Researcher: The target is a cupin type-2 domain-containing protein: MHTARVGTGTRRRAPVPNGPTAEVLVPAGAFEQVAVLHVELPPGAALPEHDHGASQIALIPVAGTVELGHDGKSRTLSAGSVAHIATGERVTLANPGTEPASLMVVASPPEFAGRLESWPEA

The starting nanobody, numbered sequentially along its chain: EVQLVESGGGLVQTGDSLRLSCAASGSISGIYSMAWFRQAPGKQRELVARVKTNGDTKYADFAKVRFTISRDTAKQTVYLQMSSLRPEDTAVYYCAVETYFNDYWGQGTQVTVSS

Backbone model:
Amino acid sequence: MHTARVGTGTRRRAPVPNGPTAEVLVPAGAFEQVAVLHVELPPGAALPEHDHGASQIALIPVAGTVELGHDGKSRTLSAGSVAHIATGERVTLANPGTEPASLMVVASPPEFAGRLESWPEA
Amino acid sequence: EVQLVESGGGLVQTGDSLRLSCAASGSISGIYSMAWFRQAPGKQRELVARVKTNGDTKYADFAKVRFTISRDTAKQTVYLQMSSLRPEDTAVYYCAVETYFNDYWGQGTQVTVSS
């Protein structure tokens, strides 16, 4: 069994202006099948179109709202929603609102955590 | 459009060595690592080895002793030296270039190890 708390690890920032931040809660080395990350999007933050490498993703909003785009279409997601993103699917992620948004992200296989660990420290 | 071109695969015998190469056809921004994955029939794609731009490497357990990953920073090229090959190493080997926001994948090269 493994437990983790947001705010106890290293927080890193996507290398874009006003970039979202991430913290690895369950690292790739801890379990063979999954990694778990916390992502925070400041107001107005966005990621460009991106994939998740070899991983598929469960994206789970915890607070605030985000817009998740795929194939030119978008959806607004908030707490109580979940999005599954298949391996190879390219998406955009944004917080166009005025409040921070908070997400949990589960990646399987866990290798995607390595990309977030590559971002510079916040 | 950038393409990754793999080479060096083929049919070999147990105990042989192979060197796989993968080169990008154009410039890719934001590279933080390069990697090799493999996929055997009926199995999921799995990491073989990864090398970060800072030189750090990671290997799957099956690869730690027998395989070596390296890169040529000047050419956006990654290599996998495979030694002491076994029939269970038979798979399609894919190279990947990993960037801060996207991964790029080659089409794969077949490696077949006969007993």

Modeller: Every structure and binding outcome discussed here is a computed prediction, not a measurement.

Researcher: The first mutant is F101->N. In the binder's CDR3, F101 rests against target A14, P15, V16, L47 and P48, while its backbone hydrogen-bonds to D51 and R115. What happens?

Modeller: Predicted binding is weaker, and no reliable pose emerges. A small, polar asparagine probably cannot cover that nonpolar patch as the ring does. The starting design remains the current lead.

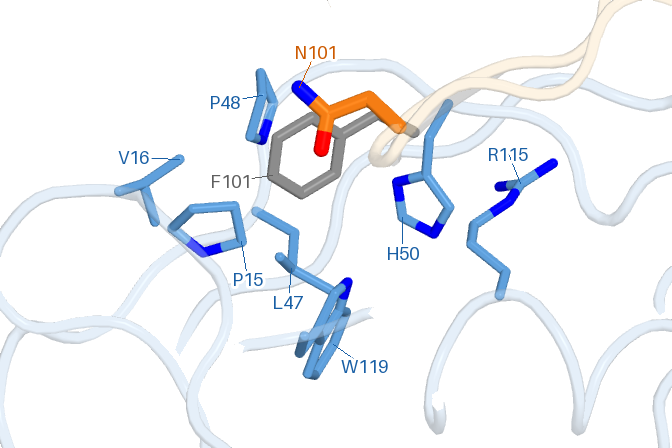
F101->N near target P15, V16, L47 and P48, with the old side chain gray, the new one orange and target residues blue. Each close-up shows one of several predicted models, with close polar atoms joined by dashes; a bond that most other predictions lack is treated as absent in the text.

Researcher: What about Y100->F/F101->D? Binder Y100 lies against target P15, S118 and W119, with a backbone hydrogen bond to W119.

Modeller: The pair is expected to hurt, and the model cannot place the binder with confidence. A charge in the greasy site of F101 is the likely problem, though the edits aren't separated.

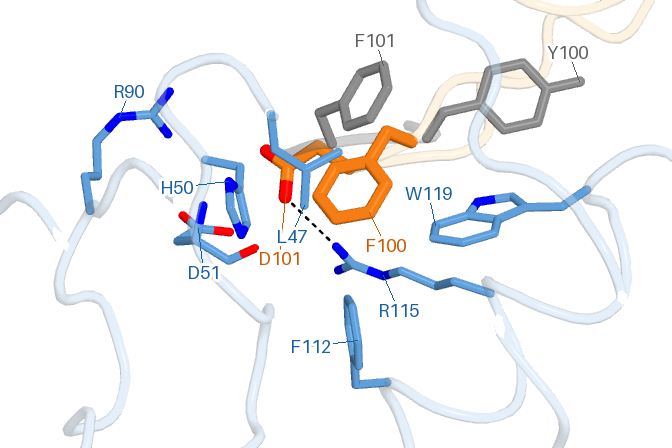
Y100->F/F101->D with target L47, D51, R115 and W119.

Researcher: And R50->N/Y100->G? Besides Y100, this changes a CDR2 arginine that only grazes target E111.

Modeller: This mutant is predicted to bind more weakly, with no dependable pose. Glycine removes the ring and makes the loop more flexible, which may matter more than the arginine's marginal contact.

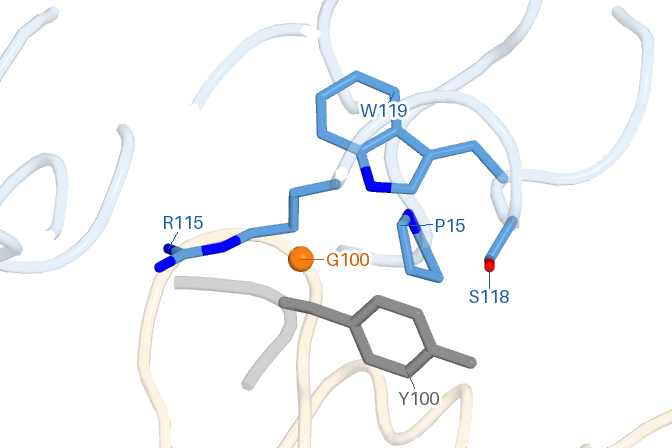
Y100->G near target P15, S118 and W119.

Researcher: Binder N102 hydrogen-bonds to target R90 and the backbone of D51. How does N102->L fare?

Modeller: It is less likely to bind, by the model, and its placement is uncertain. Leucine is similar in size but its side chain cannot hydrogen-bond, so this site seems to need polarity.

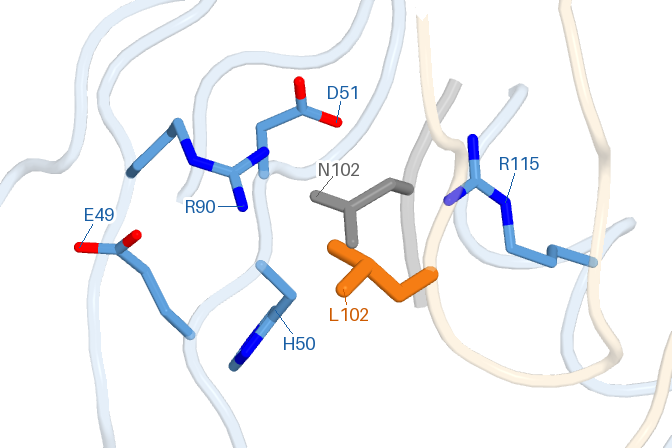
N102->L near target D51 and R90.

Researcher: Take N102->Y/D103->K. Binder D103 forms a salt bridge with target R115 and touches G53. Its backbone bonds to D51, whose like charge sits nearby.

Modeller: The mutant is predicted to bind worse and finds no convincing pose. Lysine would face the positive R115, and tyrosine may crowd the asparagine's site. Either could be responsible.

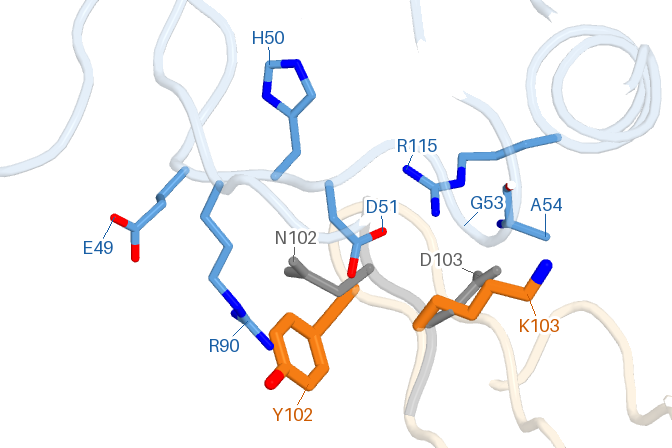
N102->Y/D103->K laid onto the earlier pose, near target D51, R90 and R115.

Researcher: In CDR1, Y32 leans on target G114, R115 and S118 and hydrogen-bonds to the R115 backbone. What does Y32->D do?

Modeller: It is expected to hurt, leaving the pose unresolved. Aspartate is probably too short to cover that helix or reach its backbone, even with a positive arginine close by.

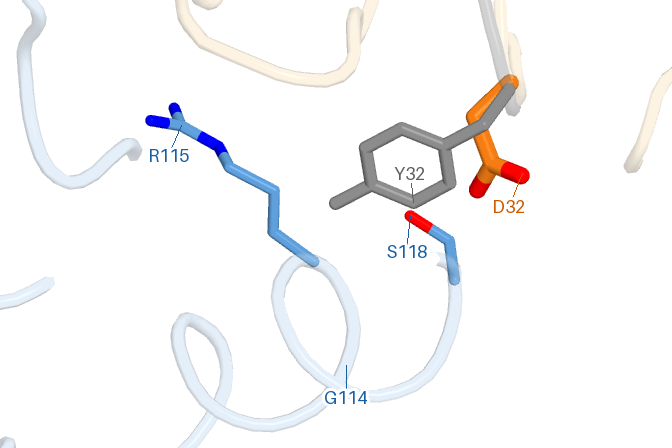
Y32->D near target G114, R115 and S118.

Researcher: What of F101->E/N102->W, replacing both the ring on the nonpolar patch and the partner of target R90?

Modeller: Predicted binding is weaker, again without a trustworthy pose. Charge on a nonpolar surface and bulk at a polar site are both plausible causes. None of the edits so far is kept.

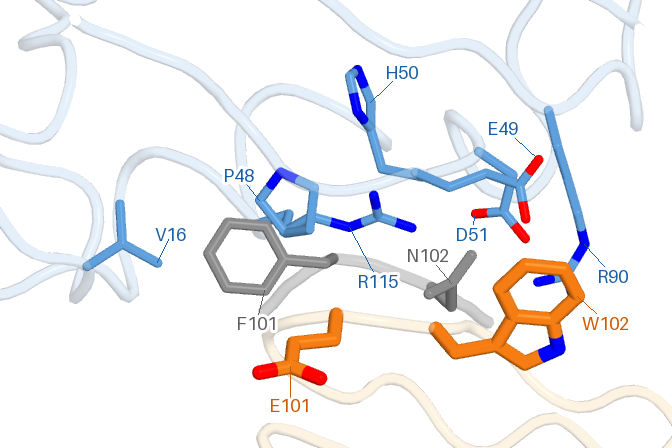
F101->E/N102->W laid onto the earlier pose, near target V16, P48, D51 and R90.

Researcher: Binder E98, in CDR3, has no consistent contact with the target. What about E98->Q?

Modeller: It is predicted to bind more tightly and becomes the current lead. Glutamine makes no regular contact either, so the contacts don't explain the gain. Removing the charge might favor the loop's bound shape.

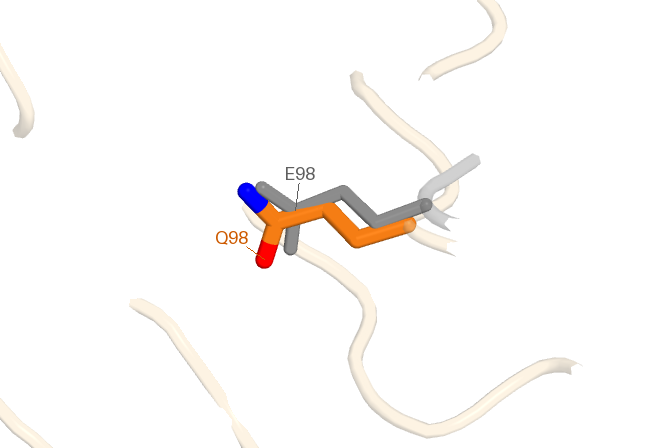
E98->Q, with no target residue close enough to draw.

Researcher: On that background comes N54->D/Y100->W. Binder N54 in CDR2 has no lasting contact, while Y100 meets target P15, S118 and W119.

Modeller: Predicted binding is far stronger, and both edits join the current lead. W100 sits against P15 and W119 and keeps the backbone bond, though contact with S118 lapses, as does one between binder F37 and target E111. D54 stays out of steady contact. The broader ring may fit better between proline and tryptophan, but neither edit can be credited alone.

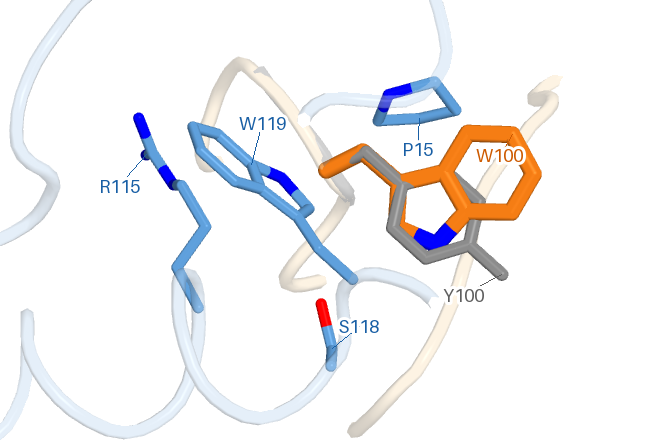
Y100->W near target P15, S118 and W119.

Researcher: Binder T99 hydrogen-bonds to target R115 through its backbone. How does T99->W do?

Modeller: It is predicted to bind much worse, and no credible pose remains. A backbone bond depends on the loop's shape, which so large a side chain may distort.

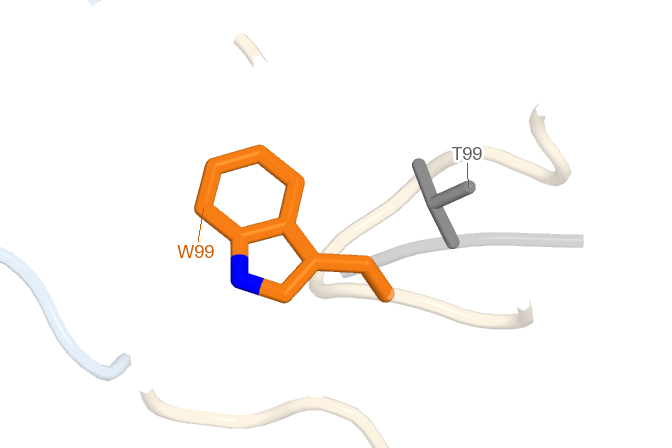
T99->W, with no target residue close enough to draw.

Researcher: And I28->P/I31->V? Neither CDR1 isoleucine reliably touches the target.

Modeller: The pair is expected to help, and both edits enter the current lead. The new residues also lack steady contacts, although framework Q44 now meets target P109. Proline might stiffen CDR1, but the cause is unclear.

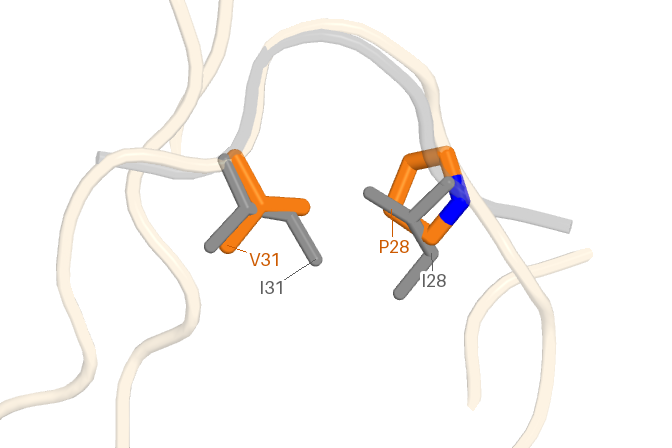
I28->P/I31->V, with no target residue close enough to draw.

Researcher: What about D103->E, at the salt bridge to target R115?

Modeller: That mutant is far less likely to bind, by the model, and cannot be placed reliably. The charge is unchanged, so length appears to matter. An extra methylene may misalign the salt bridge or push the acid toward target D51.

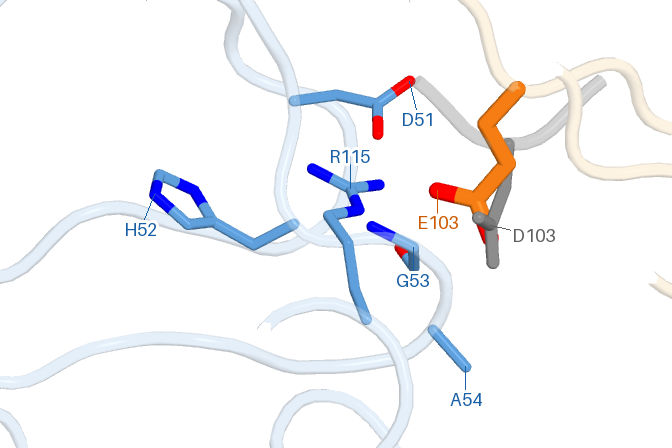
D103->E laid onto the earlier pose, near target D51, G53 and R115.

Researcher: Consider N102->S/D103->H. In the current lead, N102 touches target D51 and bonds to its backbone and to R90, while D103 pairs with R115.

Modeller: Predicted binding is much weaker. S102 keeps only the R90 bond. H103 retains the D51 backbone bond and G53 contact but loses the salt bridge, a likely cost. Binder F101 gains target H50 and loses W119, and binder Q44 leaves P109.

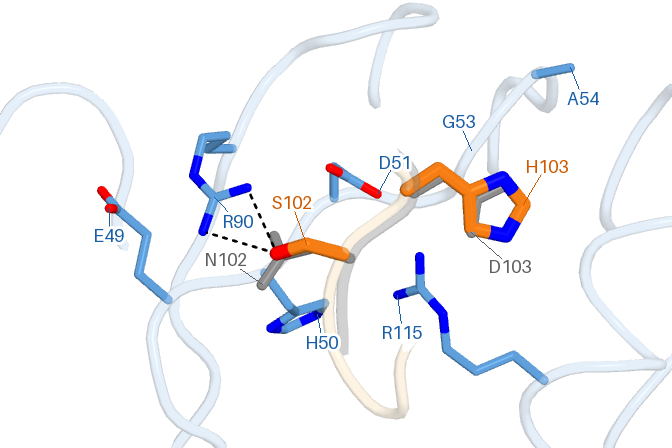
N102->S/D103->H near target D51, G53, R90 and R115.

Researcher: And S33->G/N102->S, pairing that same serine edit with a CDR1 position that has no regular contact?

Modeller: Predicted binding is about the same, so the current lead stays. G33 adds no contact, S102 again holds only target R90, and the Q44 contact disappears. Serine seems tolerable here, which points to H103 as the main problem in the previous mutant.

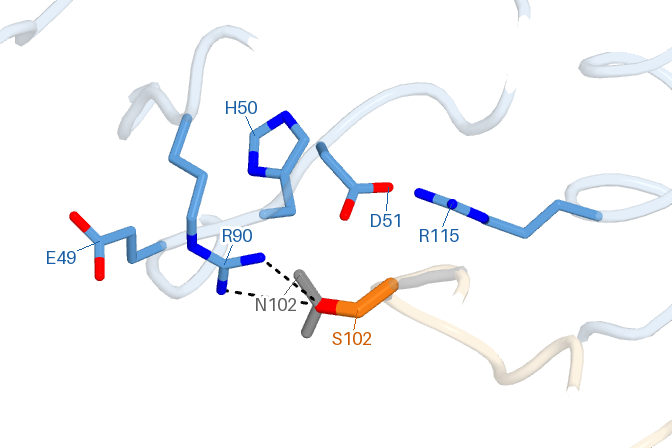
N102->S near target D51 and R90.

Researcher: Binder D56, in CDR2, makes no steady contact. What does D56->G change?

Modeller: It is expected neither to help nor to hurt, and isn't kept. Glycine doesn't engage the target either, so this side chain seems to contribute little.

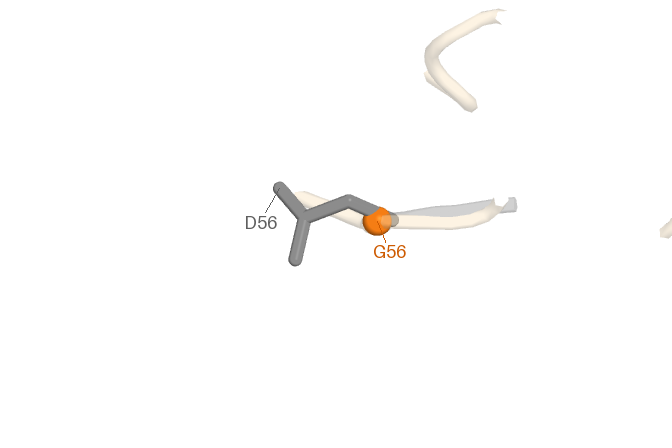
D56->G, with no target residue close enough to draw.

Researcher: Binder F101 now contacts target A14, P15, V16, P48 and W119. What about F101->W?

Modeller: It is predicted to bind more weakly. W101 keeps its backbone bonds but trades A14 and W119 for target L47 and H50, and neighboring W100 loses its backbone bond to W119. The larger ring probably shifts the loop.

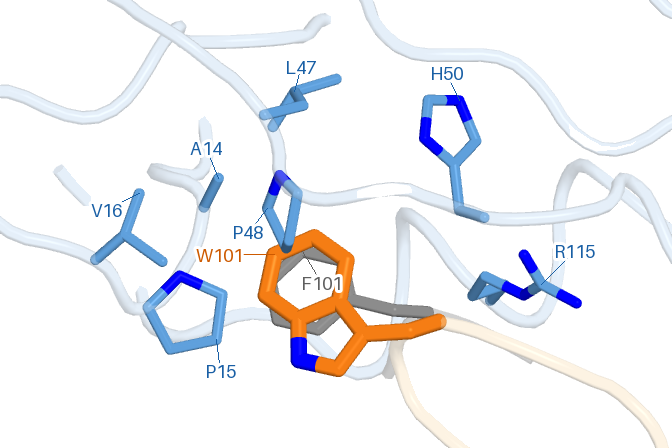
F101->W near target A14, P15, V16, L47, P48 and H50.

Researcher: How about Y32->F/D103->N? Both old side chains engage target R115, one by a hydrogen bond and one by a salt bridge.

Modeller: Together they are expected to hurt. F32 still covers the helix but has no hydroxyl to bond with its backbone. N103 offers R115 a hydrogen bond in place of the salt bridge. Either loss could explain the result.

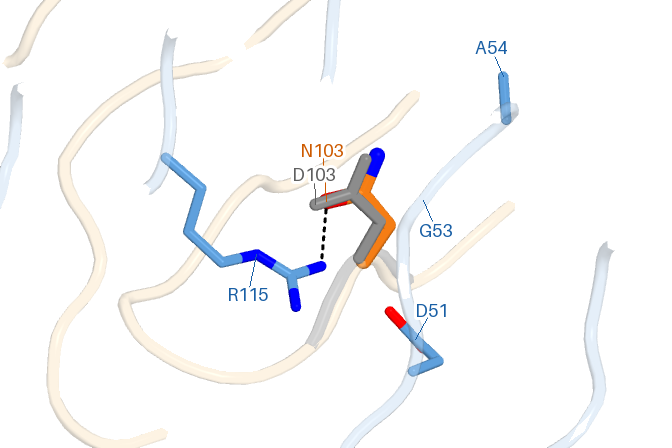
D103->N near target D51, G53 and R115.

Researcher: And Y32->F/F101->W, changing the rings on the target's helix and on its nonpolar patch?

Modeller: This mutant is predicted to bind worse. F32 lacks the bond to R115, W101 shifts as before, and W100 again loses its bond to W119. Since F101->W is unfavorable alone, the hydroxyl's own worth remains uncertain.

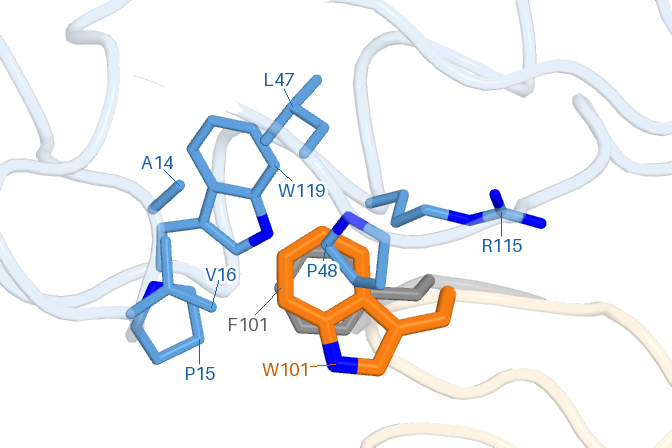
F101->W near target P15, V16, L47, P48 and W119.

Researcher: Binder M34, in CDR1, has no consistent target contact. What happens with M34->T?

Modeller: Predicted binding is essentially unchanged. Threonine also stays out of the interface, and the edit isn't carried forward.

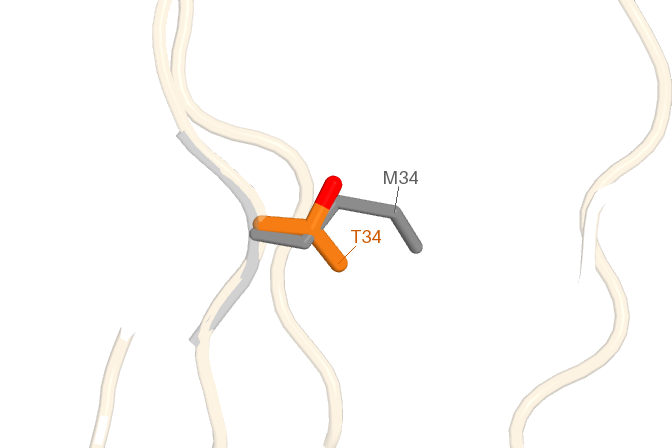
M34->T, with no target residue close enough to draw.

Researcher: Which design comes out best overall?

Modeller: The current lead, with I28->P/I31->V/N54->D/E98->Q/Y100->W. It has a confidently modelled interface and is predicted to bind far more tightly than the start.

Its sequence is: EVQLVESGGGLVQTGDSLRLSCAASGSPSGVYSMAWFRQAPGKQRELVARVKTDGDTKYADFAKVRFTISRDTAKQTVYLQMSSLRPEDTAVYYCAVQTWFNDYWGQGTQVTVSS

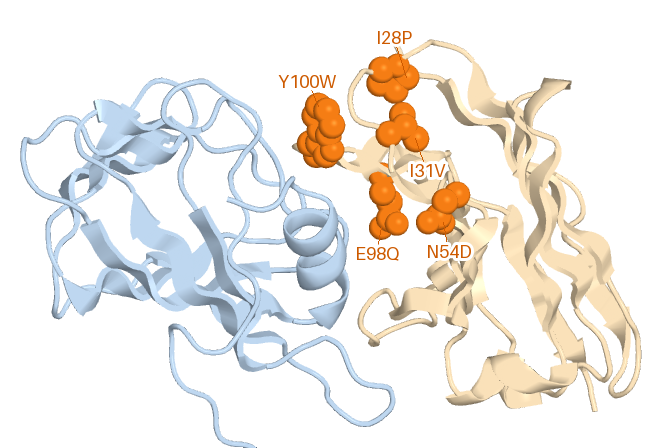
The final complex, with the target pale blue, the binder pale orange and side chains that differ from the start as orange spheres.

Researcher: What does this target want from a binder?

Modeller: The predictions favor a CDR3 that lays aromatic rings on the target's nonpolar surface and anchors itself through polar bonds. That means tryptophan at binder position 100 against target P15 and W119, and phenylalanine at 101 against A14, P15, V16 and P48. Position 102 suits a small polar residue that reaches target R90, and 103 suits aspartate, paired with R115. Threonine is preferred to tryptophan at 99.

Outside that loop, binder Y32 covers the helix around target R115, while framework F37, Q44, L47 and W105 add contacts around target G53, A54, P109 and E111. Neutral glutamine is favored at binder position 98, despite making no steady contact.

The predictions argue against polar, charged or oversized residues at 101, greasy or bulky ones at 102, aspartate at 32, and lengthening or removing the acid at 103.